The target is ADP-ribosylation factor-like protein 2-binding protein from Danio rerio.

Target sequence: MVDMQSLDEEDFSVSKSSDADAEFDIVIGNIEDIIMEDEFQHLQQSFMEKYYLEFDDSEENKLSYTPIFNEYIEILEKHLEQQLVERIPGFNMDAFTHSLKQHKDEVSGDILDMLLTFTDFMAFKEMFTDYRAEKEGRGLDLSTGLVVKSLNSSSASPLTPSMASQSI

Starting minibinder sequence: PPPEARAFFARADRLEAMVRKRLANHPRFQQHFLAILEDLRKKAAEYARNGLPFDDLFEDLDEFEALLREFIRRNQ

Backbone model:
């Protein structure tokens, strides 16, 4: 296994750089679709509501965060990976994670921040401390209010069934 | 280094070896456990510099090991 990985990286780096960029863009587009779906939103919201009170403003990485992080991976990251495997033939999460490190400047800040919560424990912790601060009204920060609302600017108005049924 | 600091770091090294060996098939969880252990090492280094007792740090190592062993058990 390890030997095959190093052979693949060495032999094809020049001719596959534009193909890798296209594959990366396809994955990002599918992630954008998945995270906007009701099922993902429900999973994420339910998870955050269940645990946000465990996180305080301290800089300490408490051991109590470990089982919470484990559950987050088992529910949310696994959901995302499963959806990507179903939608993208040959998808590999480890390959994508490696590619993400090289293309992170090309990804919107909101998408990158969300993706980092699966791979970077400090990003995961920050997501919770920011969520708790908003829930308790202790402060306005960019990641809890502005960033999410900026992503959803096109969905600011609630839809009604009569609006959805008009085809003109 | 103080004897309890040596004991702490020796145990942390053993736990790191366990994480690397037993979670080789779970790289993201492996990285998570390694990050916690590194924070504990940083905290231990600070305690050693300030002459603080290590009782709470050994309790943290006990809890870390318990969480690690539970993860291994559930994901054999």
């Amino acid at each position: 296994m390890v030997d095959m990985q190093s052979l693949d990286e060495e032999d094809f780096s020049v001719s596959k750089s534009s193909d890798a960029d296209a594959e990366f863009d396809i994955v990002i587009g599918n992630i954008e679709d998945i995270i906007m779906e009701d099922e993902f939103q429900h999973l994420q919201q339910s998870f955050m509501e269940k645990y946000y009170l465990e996180f305080d403003d301290s800089e300490e990485n408490k051991l109590s965060y470990t089982p919470i992080f484990n559950e987050y991976i088992e529910i949310l990251e696994k959901h995302l990976e499963q959806q990507l495997v179903e939608r993208i033939p040959g998808f590999n999460m480890d390959a994508f994670t490696h590619s993400l490190k090289q293309h992170k400047d090309e990804v919107s800040g909101d998408i990158l921040d969300m993706l980092l919560t699966f791979t970077d424990f400090m990003a995961f912790k920050e997501m919770f401390t920011d969520y708790r601060a908003e829930k308790e009204g202790r402060g306005l920060d960019l990641s809890t209010g502005l960033v999410v609302k900026s992503l959803n600017s096109s969905s600011a108005s609630p839809l009604t069934p009569s609006m959805a049924s008009q085809s003109i | 280094p103080p004897p309890e600091a040596r004991a702490f770091f020796a145990r942390a090294d053993r736990l790191e070896a366990m994480v690397r060996k037993r979670l080789a098939n779970h790289p993201r969880f492996q990285q998570h456990f390694l990050a916690i252990l590194e924070d504990l090492r940083k905290k231990a280094a600070e305690y050693a510099r300030n002459g603080l007792p290590f009782d709470d740090l050994f309790e943290d190592l006990d809890e870390f090991e318990a969480l690690l062993r539970e993860f291994i058990r559930r994901n054999q």

All structures and binding effects described here are computed predictions, not experimental measurements.

The first candidate applies F33N/E63K/F71Q to the starting design, and the modelled interface improves greatly. The start has no reliable placement on the target, whereas this variant settles into a defined site. On binder helix 3, Q71 hydrogen-bonds to target N70 and K63 rests against target L63, while N33 on helix 2 has no lasting partner. Replacing two phenylalanines with amides may suit a partly polar surface, but no single swap can be credited. This becomes the running best.

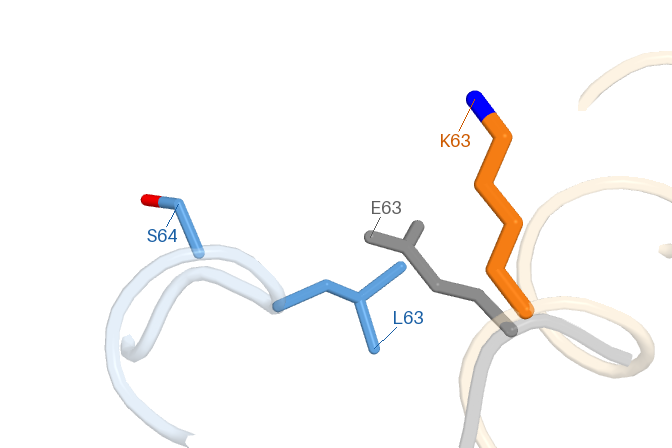
E63K is shown near target L63 and S64, with the old side chain in gray, the new one in orange and target residues in blue. In every panel, a dashed line is a polar contact in that particular model; the text goes by what most predictions agree on, which may be fewer bonds.

Adding I36V/D39S on helix 2 improves the modelled interface. Binder V36 is smaller than isoleucine but still meets target N61 and L63. Binder S39 stays against target E60 and N61 and keeps the hydrogen bond to the N61 backbone, losing aspartate's bond to that side chain. Smaller residues may fit this target loop more easily, and removing a negative charge beside E60 may help, though the effects are not separated. Both swaps are carried forward.

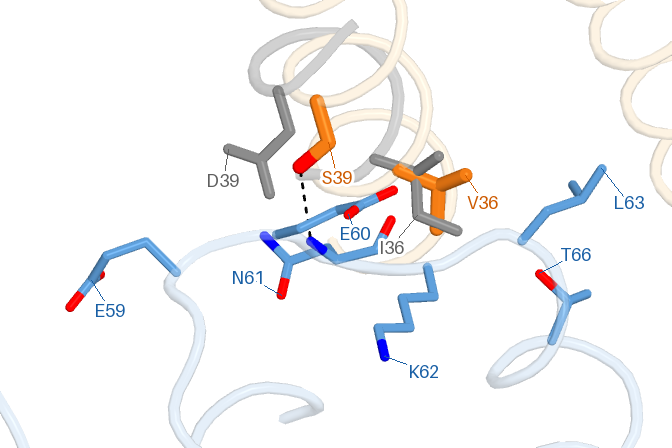
I36V and D39S are shown beside target E59 to L63 and T66.

With N50R/K63E/A66R, the modelled interface is essentially unchanged. Binder positions 50 and 66 have no persistent target contact before or after. Binder 63 touches target L63 with either charge, presumably through the nonpolar stem that lysine and glutamate share. Elsewhere, binder R74 reaches target E74 and binder S39 loses touch with target E60. The running best stands.

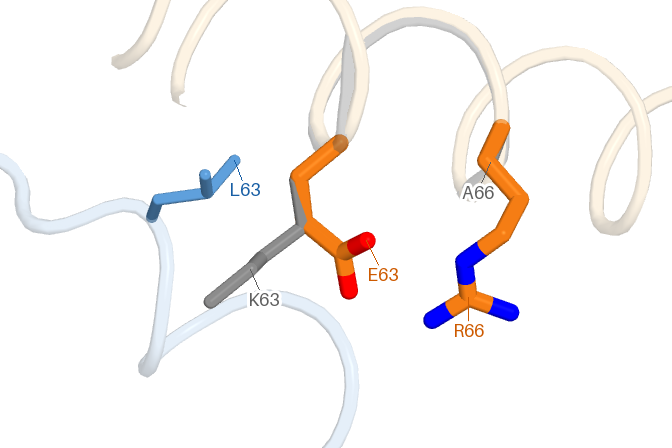
K63E and A66R are shown with target L63.

The related candidate N50R/K63E/Q71N improves the modelled interface slightly. Binder R50 again makes no steady contact, binder E63 remains on target L63, and the shorter amide at binder 71 preserves the hydrogen bond to target N70. These contacts do not explain the small gain. All three swaps enter the running best, returning position 63 to its starting glutamate.

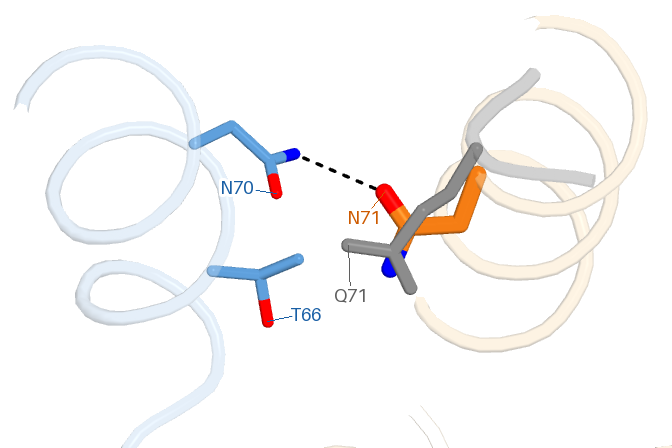
Q71N is shown with target T66 and N70.

N33H/A66R comes next, and the modelled interface improves. Binder H33 grazes target T66, where asparagine had no stable contact, while binder R66 remains without a target partner. A66R brought no evident gain in its earlier combination, which hints at a role for the histidine, but the swap is not isolated and so faint a contact explains little. Both changes are kept.

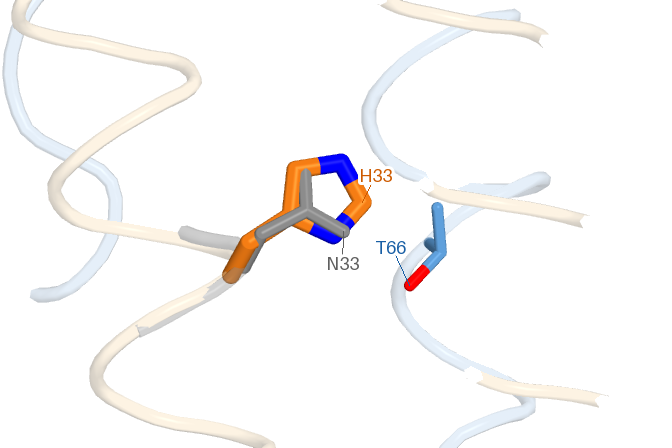
N33H is shown beside target T66.

H32M/V36Q/R74K leaves the modelled interface about the same. Binder H32 lies among target Y65, T66, F69 and F121 and hydrogen-bonds to T66; methionine gives up that bond and the Y65 contact. Binder Q36 keeps valine's contacts with target N61, K62 and L63 and adds hydrogen bonds to the K62 backbone and to T66. Binder K74 loses arginine's marginal contact with target N70. The gains and losses may cancel, and the swaps are not retained.

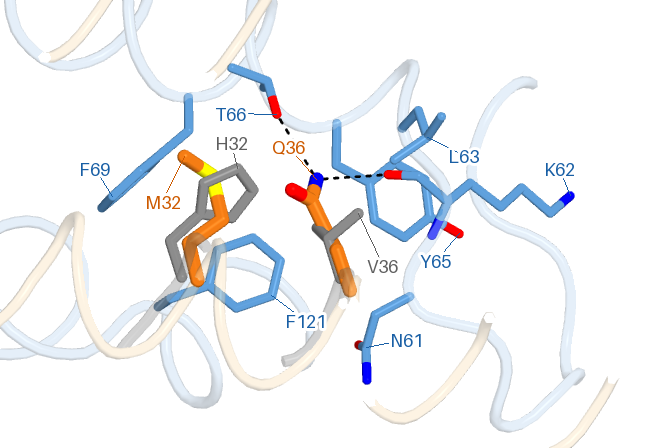
H32M and V36Q are shown with target N61, K62, L63, Y65, T66, F69 and F121.

Under V36M/S39K/L67S, the modelled interface deteriorates sharply. In the running best, binder V36 and S39 sit against the target stretch from E60 to L63, and binder L67 covers target T66. The variant can no longer be placed with confidence, so its contacts cannot be interpreted. Longer side chains may crowd the loop while serine removes nonpolar support from helix 3. Since glutamine was accommodated at 36, length at that position alone is an unlikely cause. The candidate is dropped.

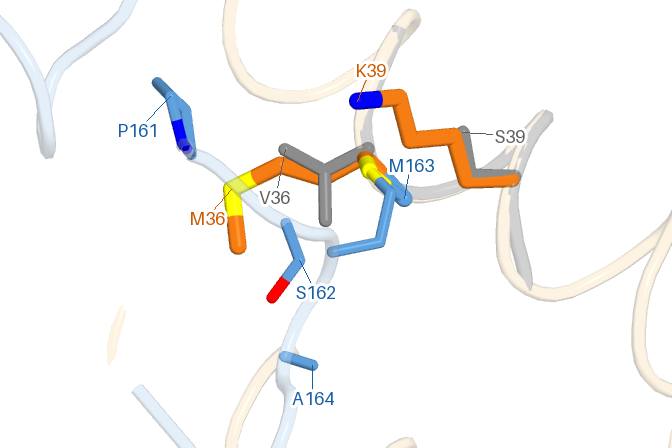
V36M and S39K are shown near target P161 to A164, with the old binder superimposed on the new pose.

Swapping in H32N/V36T makes no appreciable difference to the modelled interface. Binder N32 retains the hydrogen bond to target T66 and contact with F69 and F121, though not Y65. Binder T36 touches only target L63, relinquishing N61 and K62. New contacts from binder Q31 to target F121 and from binder L67 to target L63 may compensate. The running best is unchanged.

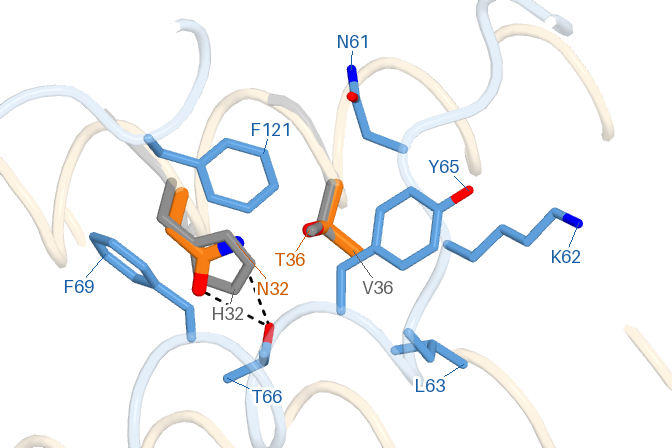
H32N and V36T are shown against target N61 to L63, Y65, T66, F69 and F121.

The candidate with Q31N/S39L shows a large deterioration of the modelled interface. Binder Q31 hydrogen-bonds to target D120 and the F121 backbone, whereas the shorter asparagine bonds to the T119 backbone. Binder L39 has no side-chain hydrogen-bonding group and leaves target E60 and N61 for K62 and F121. Binder R28 also changes partners, losing target I73 and its bond to the F118 backbone while forming a salt bridge with D94. This suggests that helix 2 shifts as a whole. Both severe losses involve a larger residue at binder 39, which implicates bulk there without isolating it. Neither swap is kept.

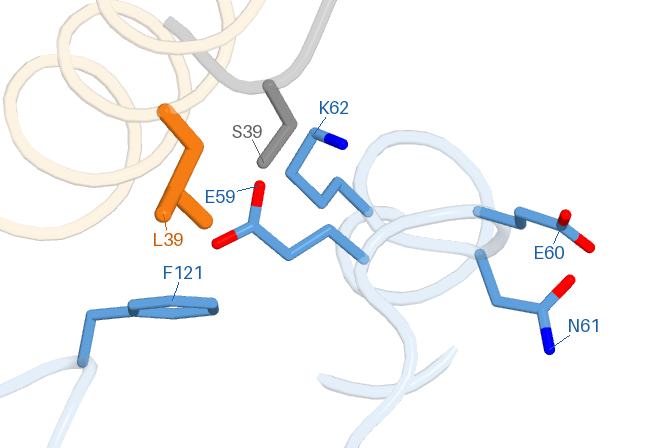
S39L is shown with target E59 to K62 and F121.

With R28V/D60L, the modelled interface holds roughly level. Binder R28 forms a salt bridge with target E77, bonds to the F118 backbone and touches I73 and T119. Valine forfeits both polar interactions and lies against target F69, T119 and D120. Binder 60 meets target L63 as either aspartate or leucine. New contacts from binder P27 and Q31 to the target's C-terminal tail may offset the losses, so the salt bridge appears dispensable in this combination. The running best stays.

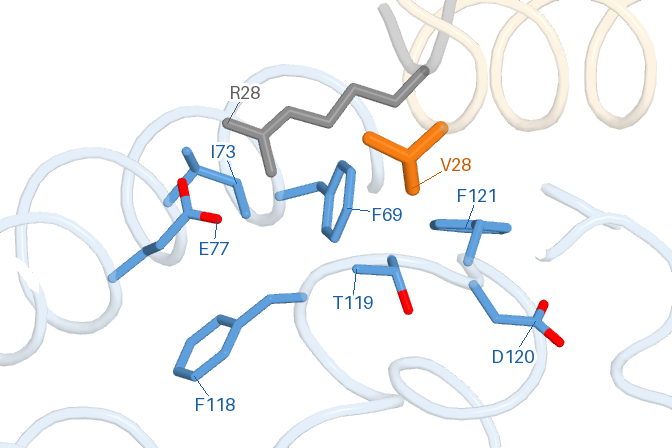
R28V is shown among target F69, I73, E77 and F118 to F121.

H32N/V36T/S39D produces no clear change in the modelled interface. Binder N32 again bonds to target T66, and binder T36 touches only target L63. Binder D39 keeps the hydrogen bond to the target N61 backbone and regains one to its side chain. As H32N/V36T alone is also neutral, aspartate seems about as suitable as serine here, suggesting that a short polar side chain matters more than charge. These swaps are set aside.

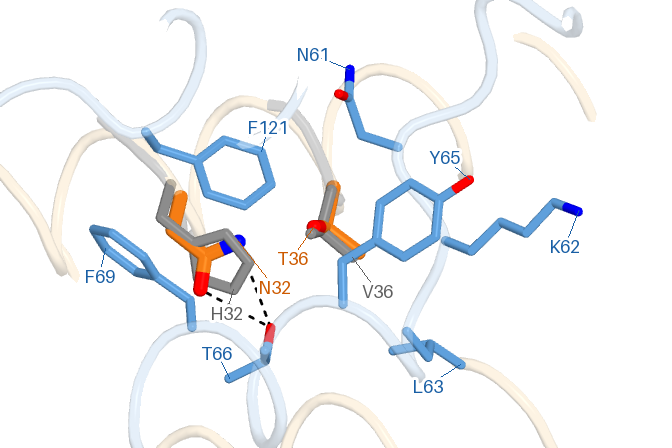
H32N and V36T are shown with target residues including N61, L63, T66, F69 and F121.

After H32L/L61I/N71Q, the modelled interface is much as before. Like methionine, binder L32 contacts target T66, F69 and F121 without histidine's hydrogen bond, so covering this aromatic patch may be the position's main job. Binder 61 has no steady target contact in either form. Binder Q71 maintains the bond to target N70, which also gains one from binder R74. Nothing is carried forward.

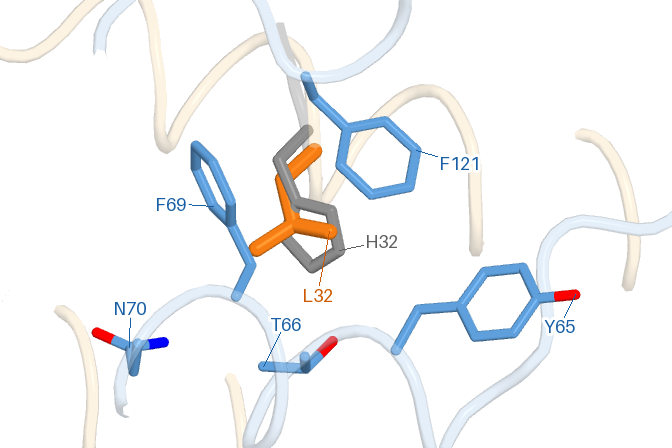
H32L is shown with target Y65, T66, F69, N70 and F121.

When F29I/R74Y is introduced, the modelled interface deteriorates. Binder F29 spans target F69 and I73, but isoleucine reaches only F69. Binder Y74 trades a glancing contact with target N70 for a hydrogen bond to target E74. Reduced coverage of the hydrophobic patch is a plausible cause, although the tyrosine could also contribute. The running best is retained.

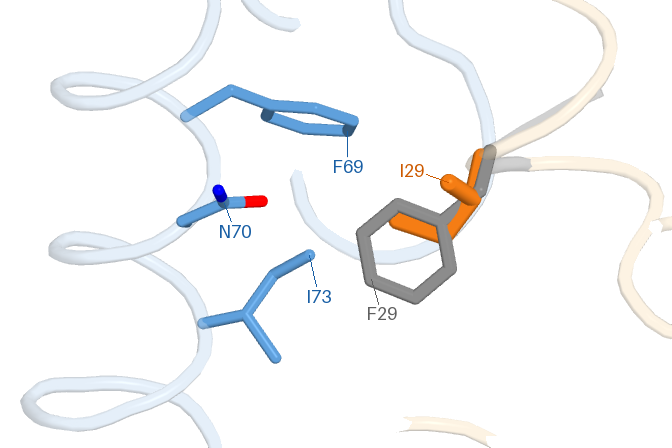
F29I is shown beside target F69, N70 and I73.

K43H/L67F leaves the modelled interface effectively where it was. Binder H43 replaces lysine's salt bridge to target E60 with a hydrogen bond and close contact. The larger binder F67 extends from target T66 to L63 and P67. Binder R74 gains a salt bridge with target E74, but binder N71 loses its bond to target N70 and binder S39 parts from target E60. These exchanges appear to balance, and the swaps are not adopted.

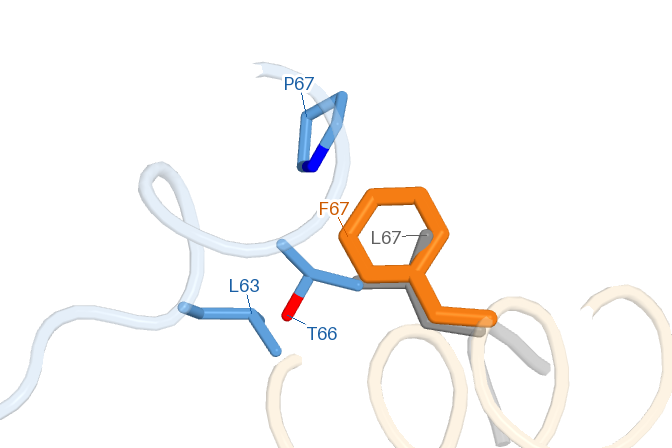
L67F is shown with target L63, T66 and P67.

The best design overall is the one completed by N33H/A66R, which differs from the start by F33H/I36V/D39S/N50R/A66R/F71N. Its modelled interface is greatly improved and is predicted with confidence.

Final sequence: PPPEARAFFARADRLEAMVRKRLANHPRFQQHHLAVLESLRKKAAEYARRGLPFDDLFEDLDEFERLLRENIRRNQ

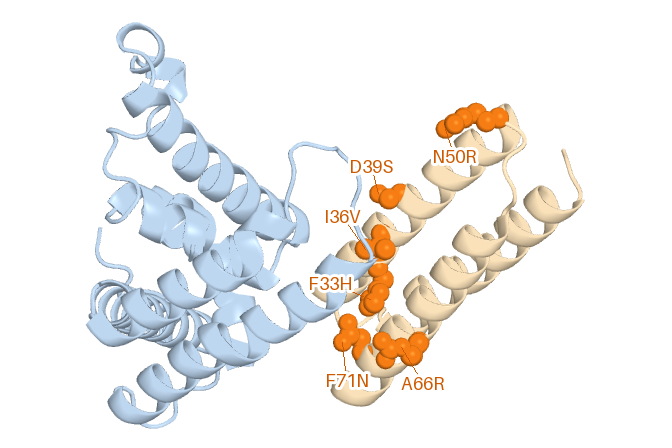
The whole final complex is shown with the target in pale blue, the binder in pale orange and side chains that differ from the start as orange spheres.

The predictions favor a binder whose helix 2 carries most of the interface. At one end, an aromatic F29 covers target F69 and I73, and Q31 reaches target D120 and the F121 backbone. Binder 32 covers target T66, F69 and F121, with histidine, asparagine, methionine and leucine all accommodated. Further along, compact A35 and V36 and a short polar residue at 39, serine or aspartate, fit the target loop around N61, although 36 also accepts threonine or glutamine. Binder R28 and K43 pair with target E77 and E60, but both salt bridges are replaceable in the combinations tried.

On helix 3, the predictions favor side chains at binder 60, 63 and 64 that offer nonpolar surface to target L63, a hydrophobic residue at 67 over target T66, and an amide at 71 facing target N70. They argue against a long or bulky residue at binder 39, shortening Q31, removing the ring at 29 and placing a small polar residue at 67, though each of these cautions rests on swaps made in combination.